# Editing a minibinder against tryptophan synthase subunit beta

The target is tryptophan synthase subunit beta from Pseudomonadaceae, possibly just one domain of it.

Target sequence: MFYIQRDDKGLIAHVASQPFEQATEIVESATPEIELWQSRHAGMRSLAEQDLSMVRVQEDIIEALLSKAAFSITDLPSVAQEKLYSRMAARRALSDSVEPQGDDDSLLP

Starting binder: SDNLSPDFRRRIRRILHKMVAISNERISIVSQYPDDELAIRLKRKAKLARRTSRIILRKVFGEEFDDDDD

Folding the sequences together gives this model.
């Protein structure tokens, strides 16, 4: 049993095995159209998972190059700068929460 | 600007080129589905990653690239 939402061009926008609010069509067995949609979305989900790994590697490279003064953070797109600052803030917050020993030797630099 | 060993520079340059190539491949794949919300998000992220890698290649390694869309 497949529940289908179609877009305004008549193409499948979403497919589920359970009812959902925008579903307008019910099909008892997979059609070639449904199988193609599912294969495409499985592939795109795999790319999204790989994207997390690639972003982490890229950020590690940037931090290594910045620590060696190879370029300036202001050379990067503003969105990338914001992500790097957010990552540094999150890392700092985790470091503060992990040191419950009452010793403040974890002060930066 | 030269706390970078030649081996470190070569490795980083190679990785950045791989990231550009991966980003180009992702953009090519997801561009086939221009109305799909996941594809649109993946395309935007791939373009940002590609632009970031290319800026580093330009600034650190002196490479030139065509202008890209954001």
């Amino acid at each position: 049993m497949f529940y289908i939402q179609r877009d305004d061009k008549g193409l499948i926008a979403h497919v589920a095995s359970q009812p959902f609010e925008q579903a307008t069509e019910i099909v008892e067995s997979a059609t070639p159209e449904i199988e193609l949609w599912q294969s495409r979305h499985a592939g795109m989900r795999s790319l999204a998972e790989q994207d997390l790994s690639m972003v982490r590697v890229q950020e590690d490279i940037i931090e290594a190059l910045l620590s060696k003064a190879a370029f300036s953070i202001t050379d990067l797109p503003s969105v990338a700068q914001e992500k790097l600052y957010s990552r540094m803030a999150a890392r700092r917050a985790l470091s503060d929460s992990v040191e419950p020993q009452g010793d403040d030797d974890s002060l930066l630099p | 600007s030269d706390n970078l060993s030649p081996d470190f520079r070569r490795r980083i340059r190679r990785i950045l080129h791989k990231m550009v190539a991966i980003s180009n491949e992702r953009i090519s794949i997801v561009s086939q589905y221009p109305d799909d919300e996941l594809a649109i998000r993946l395309k935007r992220k791939a373009k940002l990653a590609r632009r970031t890698s290319r800026i580093i290649l330009r600034k650190v390694f002196g490479e030139e690239f065509d202008d890209d869309d954001d």

All structures and binding changes here are a computer model's predictions, not measurements.

## Y33W + L48A

Q: How does enlarging a loop residue and shortening a helix 2 residue affect the binder?

A: Predicted binding is greatly reduced, so the starting design remains the parent. There, Y33 rests against target R40, and L48 against target P77 and V79. The mutant cannot be placed reliably, leaving the cause unclear.

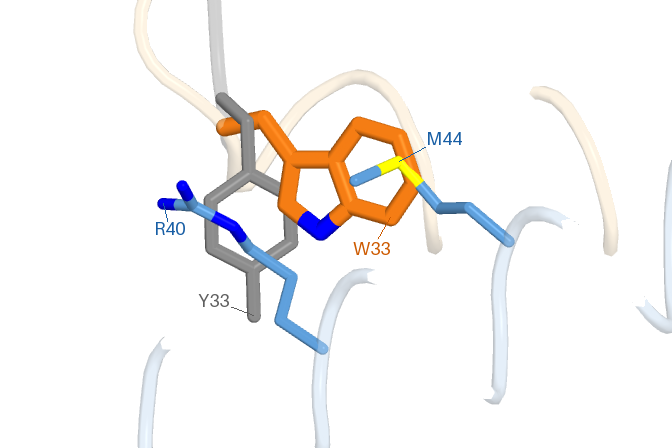
Y33W overlaid on the parent's pose near target R40 and M44, with the old side chain gray, the new orange and target residues blue. Only one of the repeated predictions is pictured each time, with dashes for its possible hydrogen bonds; the text follows the consensus of the predictions, so the two can differ.

## N3K + L4F + L48N + A49L

Q: What about editing the N-terminal loop and helix 2 together?

A: Predicted binding is essentially unchanged, and the parent stays. F4 adds target A70 to its neighbors, and L49 reaches target M54 and V55. K3 and N48 only graze the target, so gains may offset losses.

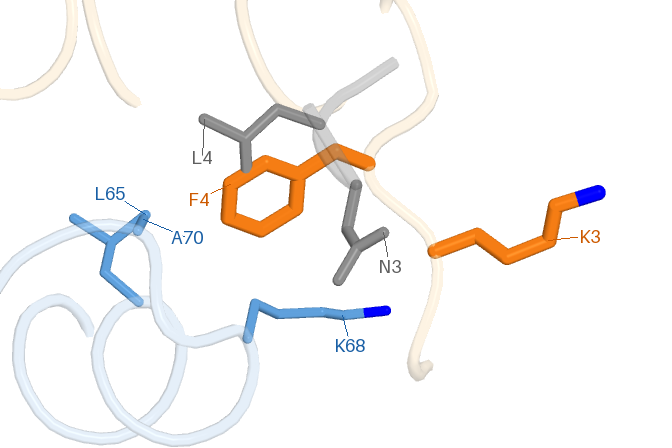
L4F and N3K beside target L65, K68 and A70.

## R26M + A49R + T52I + K59A

Q: What happens when the binder's positive charges are rearranged?

A: The edits are predicted to be tolerated, without displacing the parent. R26 and K59 give up salt bridges to target D51 and D75. R49 takes over the D51 pairing and I52 reaches target P77 and L108, perhaps compensating.

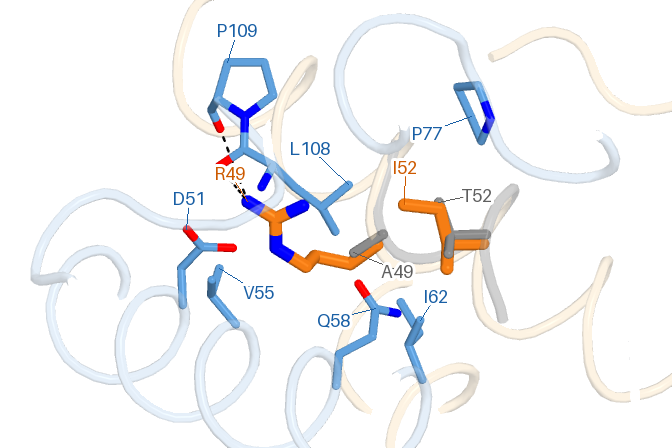
A49R and T52I among target D51, V55, Q58, P77 and L108.

## F8W + D36V + L48F + I55V

Q: How do two larger aromatics and two valines fare?

A: This mutant ranks far worse and is dropped. W8 gains contact, but V36 cannot keep aspartate's salt bridge to target R40 or hydrogen bond to target H41. The shorter V55 loses target L76 and P77. Either loss could contribute.

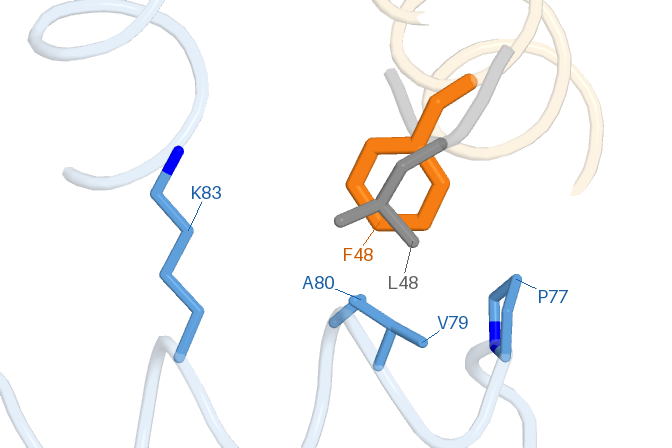
L48F near target P77, V79 and A80.

## L48Y + K59D

Q: What do a tyrosine and an aspartate do on helix 2?

A: They are predicted to be severely damaging and are not kept. No dependable pose emerges. Since K59 pairs with target D75, an acid there might be repelled, though Y48 could also be responsible.

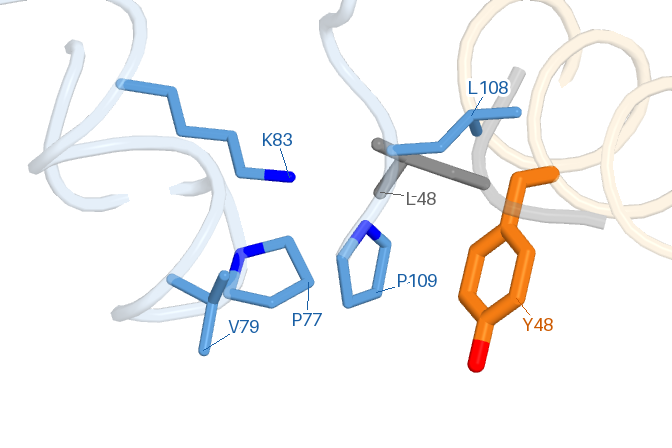
L48Y near target P77, V79 and L108.

## I22L + S23R + Y33R + D36E

Q: How does the binder respond to edits in helix 1 and the following loop?

A: Predicted binding is reduced, so the parent stands. The binder shifts: L22 meets target D51 instead of M54, and R33 leaves target R40 to brush target H14. E36, though still acidic, finds no lasting partner.

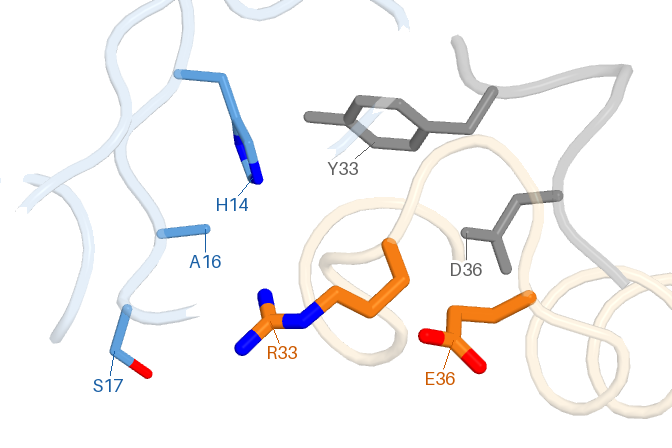
D36E and Y33R near target H14, A16 and S17, with the old binder overlaid on the new pose.

## F8L + Y33R + L42F + R51E

Q: What if Y33R comes with different companions?

A: The mutant ranks worse and is set aside. R33 sits near target R40, plausibly repelling it, and binder D36 loses its salt bridge there. F42 and E51 keep their predecessors' contacts, while L8 has no steady ones.

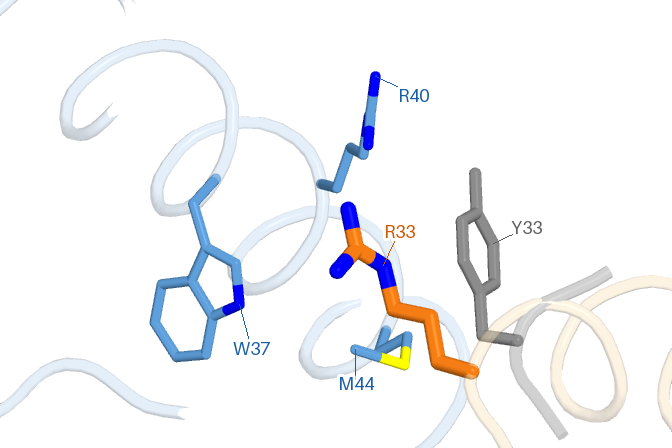
Y33R beside target W37, R40 and M44.

## V30L + K45S

Q: What comes of one edit in each helix?

A: Predicted binding is about the same, and neither edit is kept. The old residues have no consistent contacts; L30 merely skims target L47, as S45 does target D51.

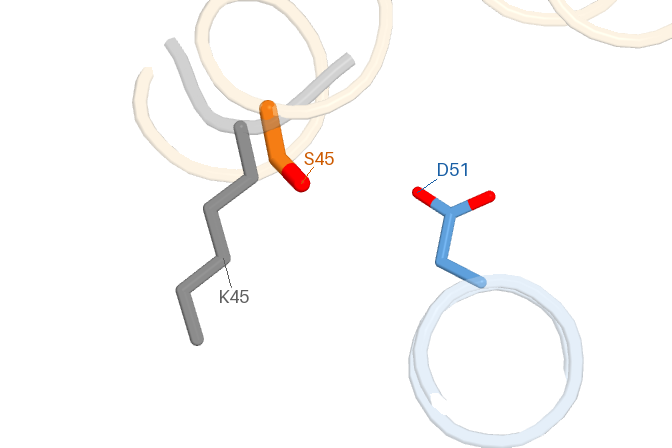
K45S near target D51.

## M19F + A49T

Q: How do an aromatic in helix 1 and a threonine in helix 2 fare?

A: Predicted binding is improved, and this mutant becomes the parent. F19 keeps methionine's neighbors, target M54, V57 and Q58, and its rigid ring may fill that space better. T49 adds contact with target M54 while retaining the backbone hydrogen bond to target Q58. The two edits' effects cannot be separated.

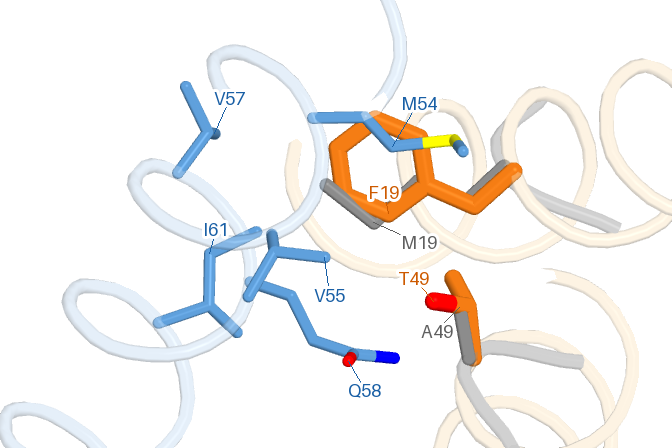
M19F and A49T around target M54, V55, V57 and Q58.

## D2E + R26K + D36L + I55S

Q: What follows from two conservative swaps and two changes of polarity?

A: The mutant ranks far worse and is discarded. K26 still pairs with target D51 but loses the hydrogen bond to target Q50. L36 touches target R40 without a salt bridge. Small, polar S55 largely withdraws from target D75, L76 and P77, probably leaving that patch poorly covered.

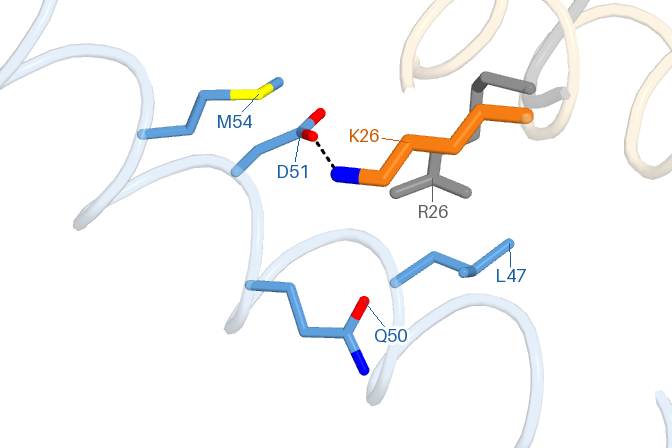
R26K beside target L47, Q50 and D51.

## L4A + I56N

Q: What happens when two hydrophobic residues become alanine and asparagine?

A: Predicted binding falls sharply, and the parent is retained. L4 normally lies against target L65 and K68, and I56 by target I62. The mutant's pose is uncertain, but lost nonpolar packing is a plausible cause.

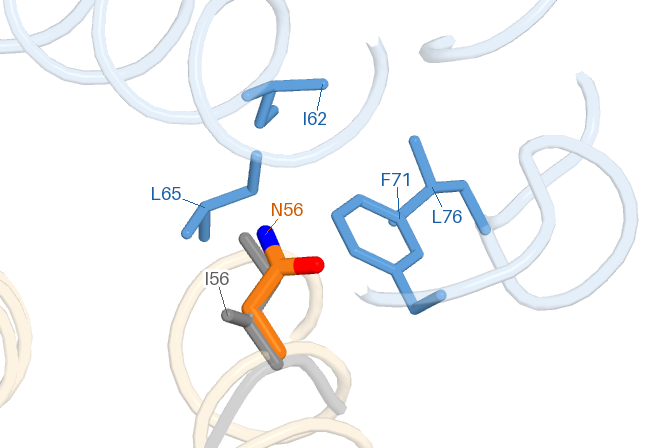
I56N overlaid on the parent's pose near target I62, L65 and F71.

## L42A + K59E

Q: How do a truncation and a charge reversal on helix 2 fare?

A: The pair is predicted to be damaging and is dropped. A42 no longer reaches target M44 and A48. E59 puts negative charge beside target D75, turning an attraction into a likely repulsion.

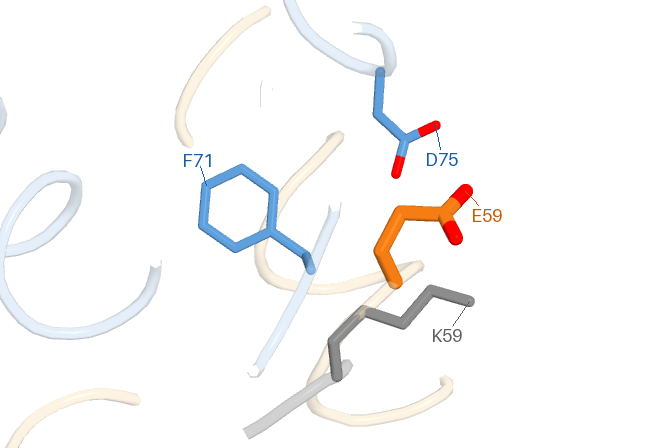
K59E beside target F71 and D75.

## F19L + D36Q + T49P + R51Q

Q: What if positions 19 and 49 change again, alongside two glutamine edits?

A: This mutant ranks far below the parent, which stays. L19 loses target V57, P49 loses target M54, and neutral Q36 abandons target R40. Proline may also strain helix 2, although the backbone hydrogen bond to target Q58 survives.

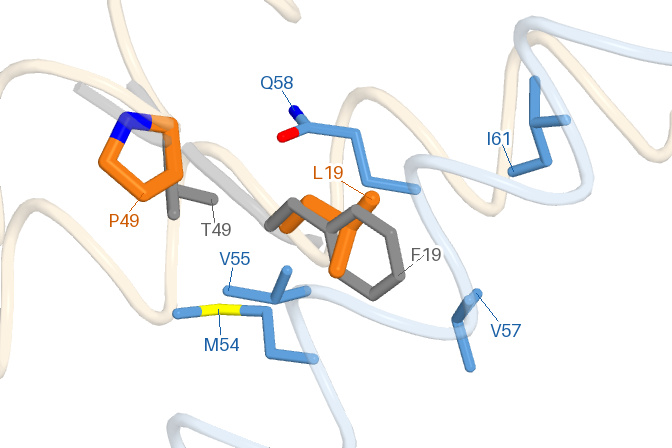
F19L and T49P around target M54, V57 and Q58.

## R26H + V30L + T52H + D69N

Q: What do two histidines, a leucine and a C-terminal asparagine bring?

A: The combination is predicted to be advantageous and becomes the parent. H26 loses the salt bridge to target D51 but still hydrogen-bonds to target Q50. Binder L30 and I29 join it against target L47, perhaps covering that hydrophobic residue better. H52 trades target Q58 for P77 and A80, while N69 makes no stable contact. No single edit can be credited.

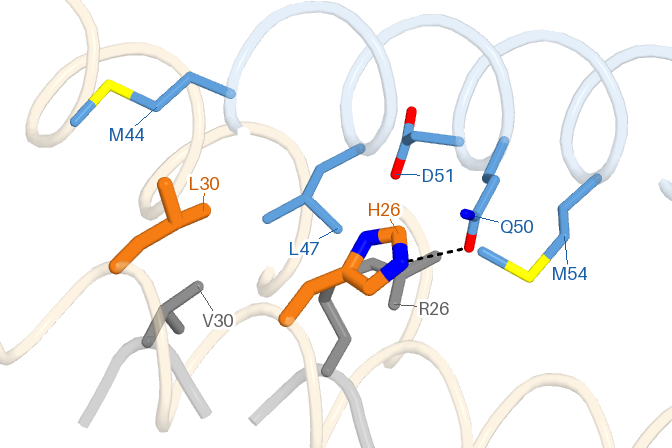
R26H and V30L near target L47, Q50 and D51.

## R51E + H52T

Q: What happens if position 52 reverts while its neighbor turns acidic?

A: Predicted binding is effectively unchanged, so the parent keeps R51 and H52. T52 returns to target Q58, while binder E51 and L48 cover target P77. Histidine therefore seems dispensable in this combination.

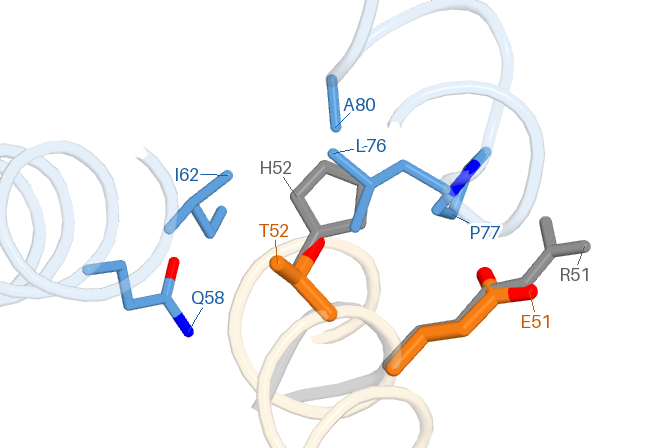
H52T and R51E near target Q58, P77 and A80.

## S23W + A39F + T49S + S53N

Q: How does replacing four small residues work out?

A: Predicted binding drops steeply, and the edits are rejected. In the parent, S23 and A39 sit by target M54 and M44, so large rings might crowd them. T49 and S53 both hydrogen-bond to target Q58. Without a trustworthy mutant pose, the cause stays open.

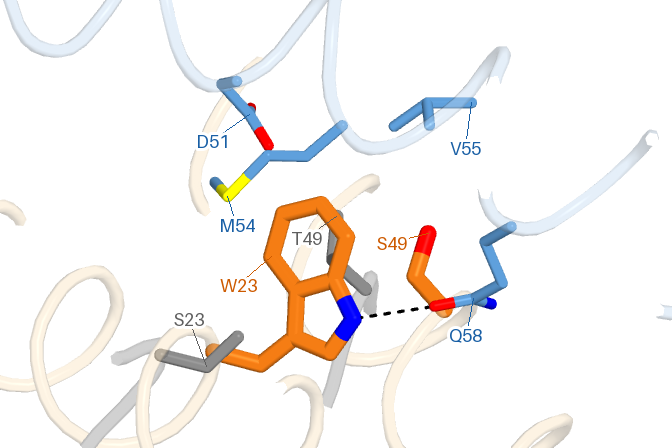
T49S and S23W near target D51, M54 and Q58.

## I22T + L38M

Q: What do threonine in helix 1 and methionine in helix 2 change?

A: The mutant ranks about level and is not adopted. T22 still touches target M54, while M38 keeps target H41 and M44 and adds R45. The largely preserved contacts may explain the tolerance.

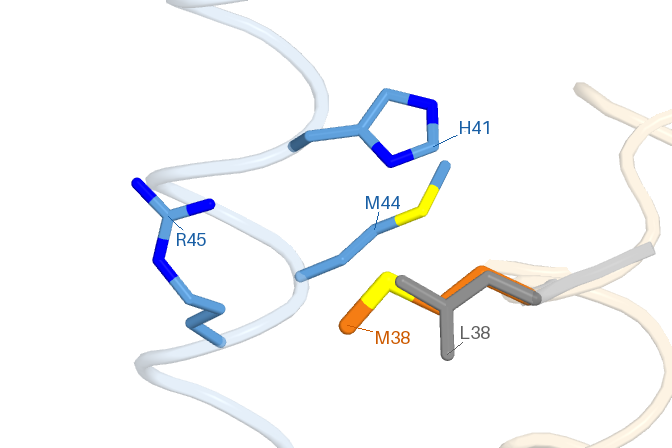
L38M beside target H41, M44 and R45.

## The resulting design

The best design carries M19F + R26H + V30L + A49T + T52H + D69N. It ranks far better than the start, with a confidently predicted interface.

Final binder: SDNLSPDFRRRIRRILHKFVAISNEHISILSQYPDDELAIRLKRKAKLTRRHSRIILRKVFGEEFDDDND

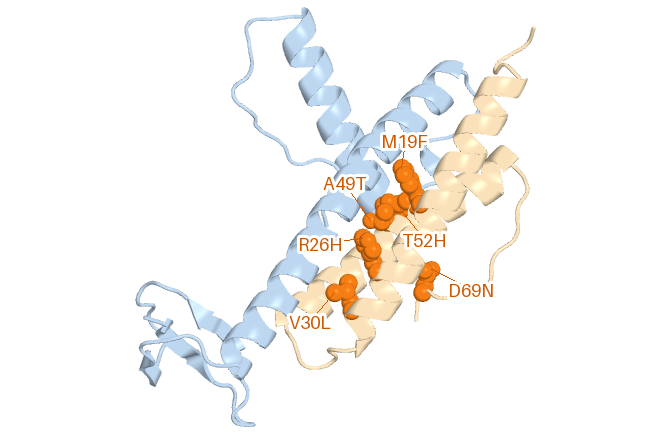
The final complex, with the target pale blue, the binder pale orange and changed side chains as orange spheres.

## What this target wants

The predictions favor hydrophobic coverage along the target's helical face: binder L42 at target M44, I29 and L30 at target L47, and F19 at target M54 and V57. Further along, they favor substantial nonpolar side chains at binder positions 4, 55 and 56, covering target L65, P77, I62 and F71.

Polar contacts complete the modelled interface. Binder H26 hydrogen-bonds to target Q50, T49 and S53 to target Q58, and D36 to target H41. Binder K45 and K59 pair with target D51 and D75. Tyrosine at 33 and aspartate at 36 look worth keeping, since every mutant replacing either ranks worse.

The predictions disfavor acids at binder position 59, arginine at 33, proline at 49, and shrinking 42, 55 or 56. Because edits always come in groups, these preferences are inferences rather than isolated effects.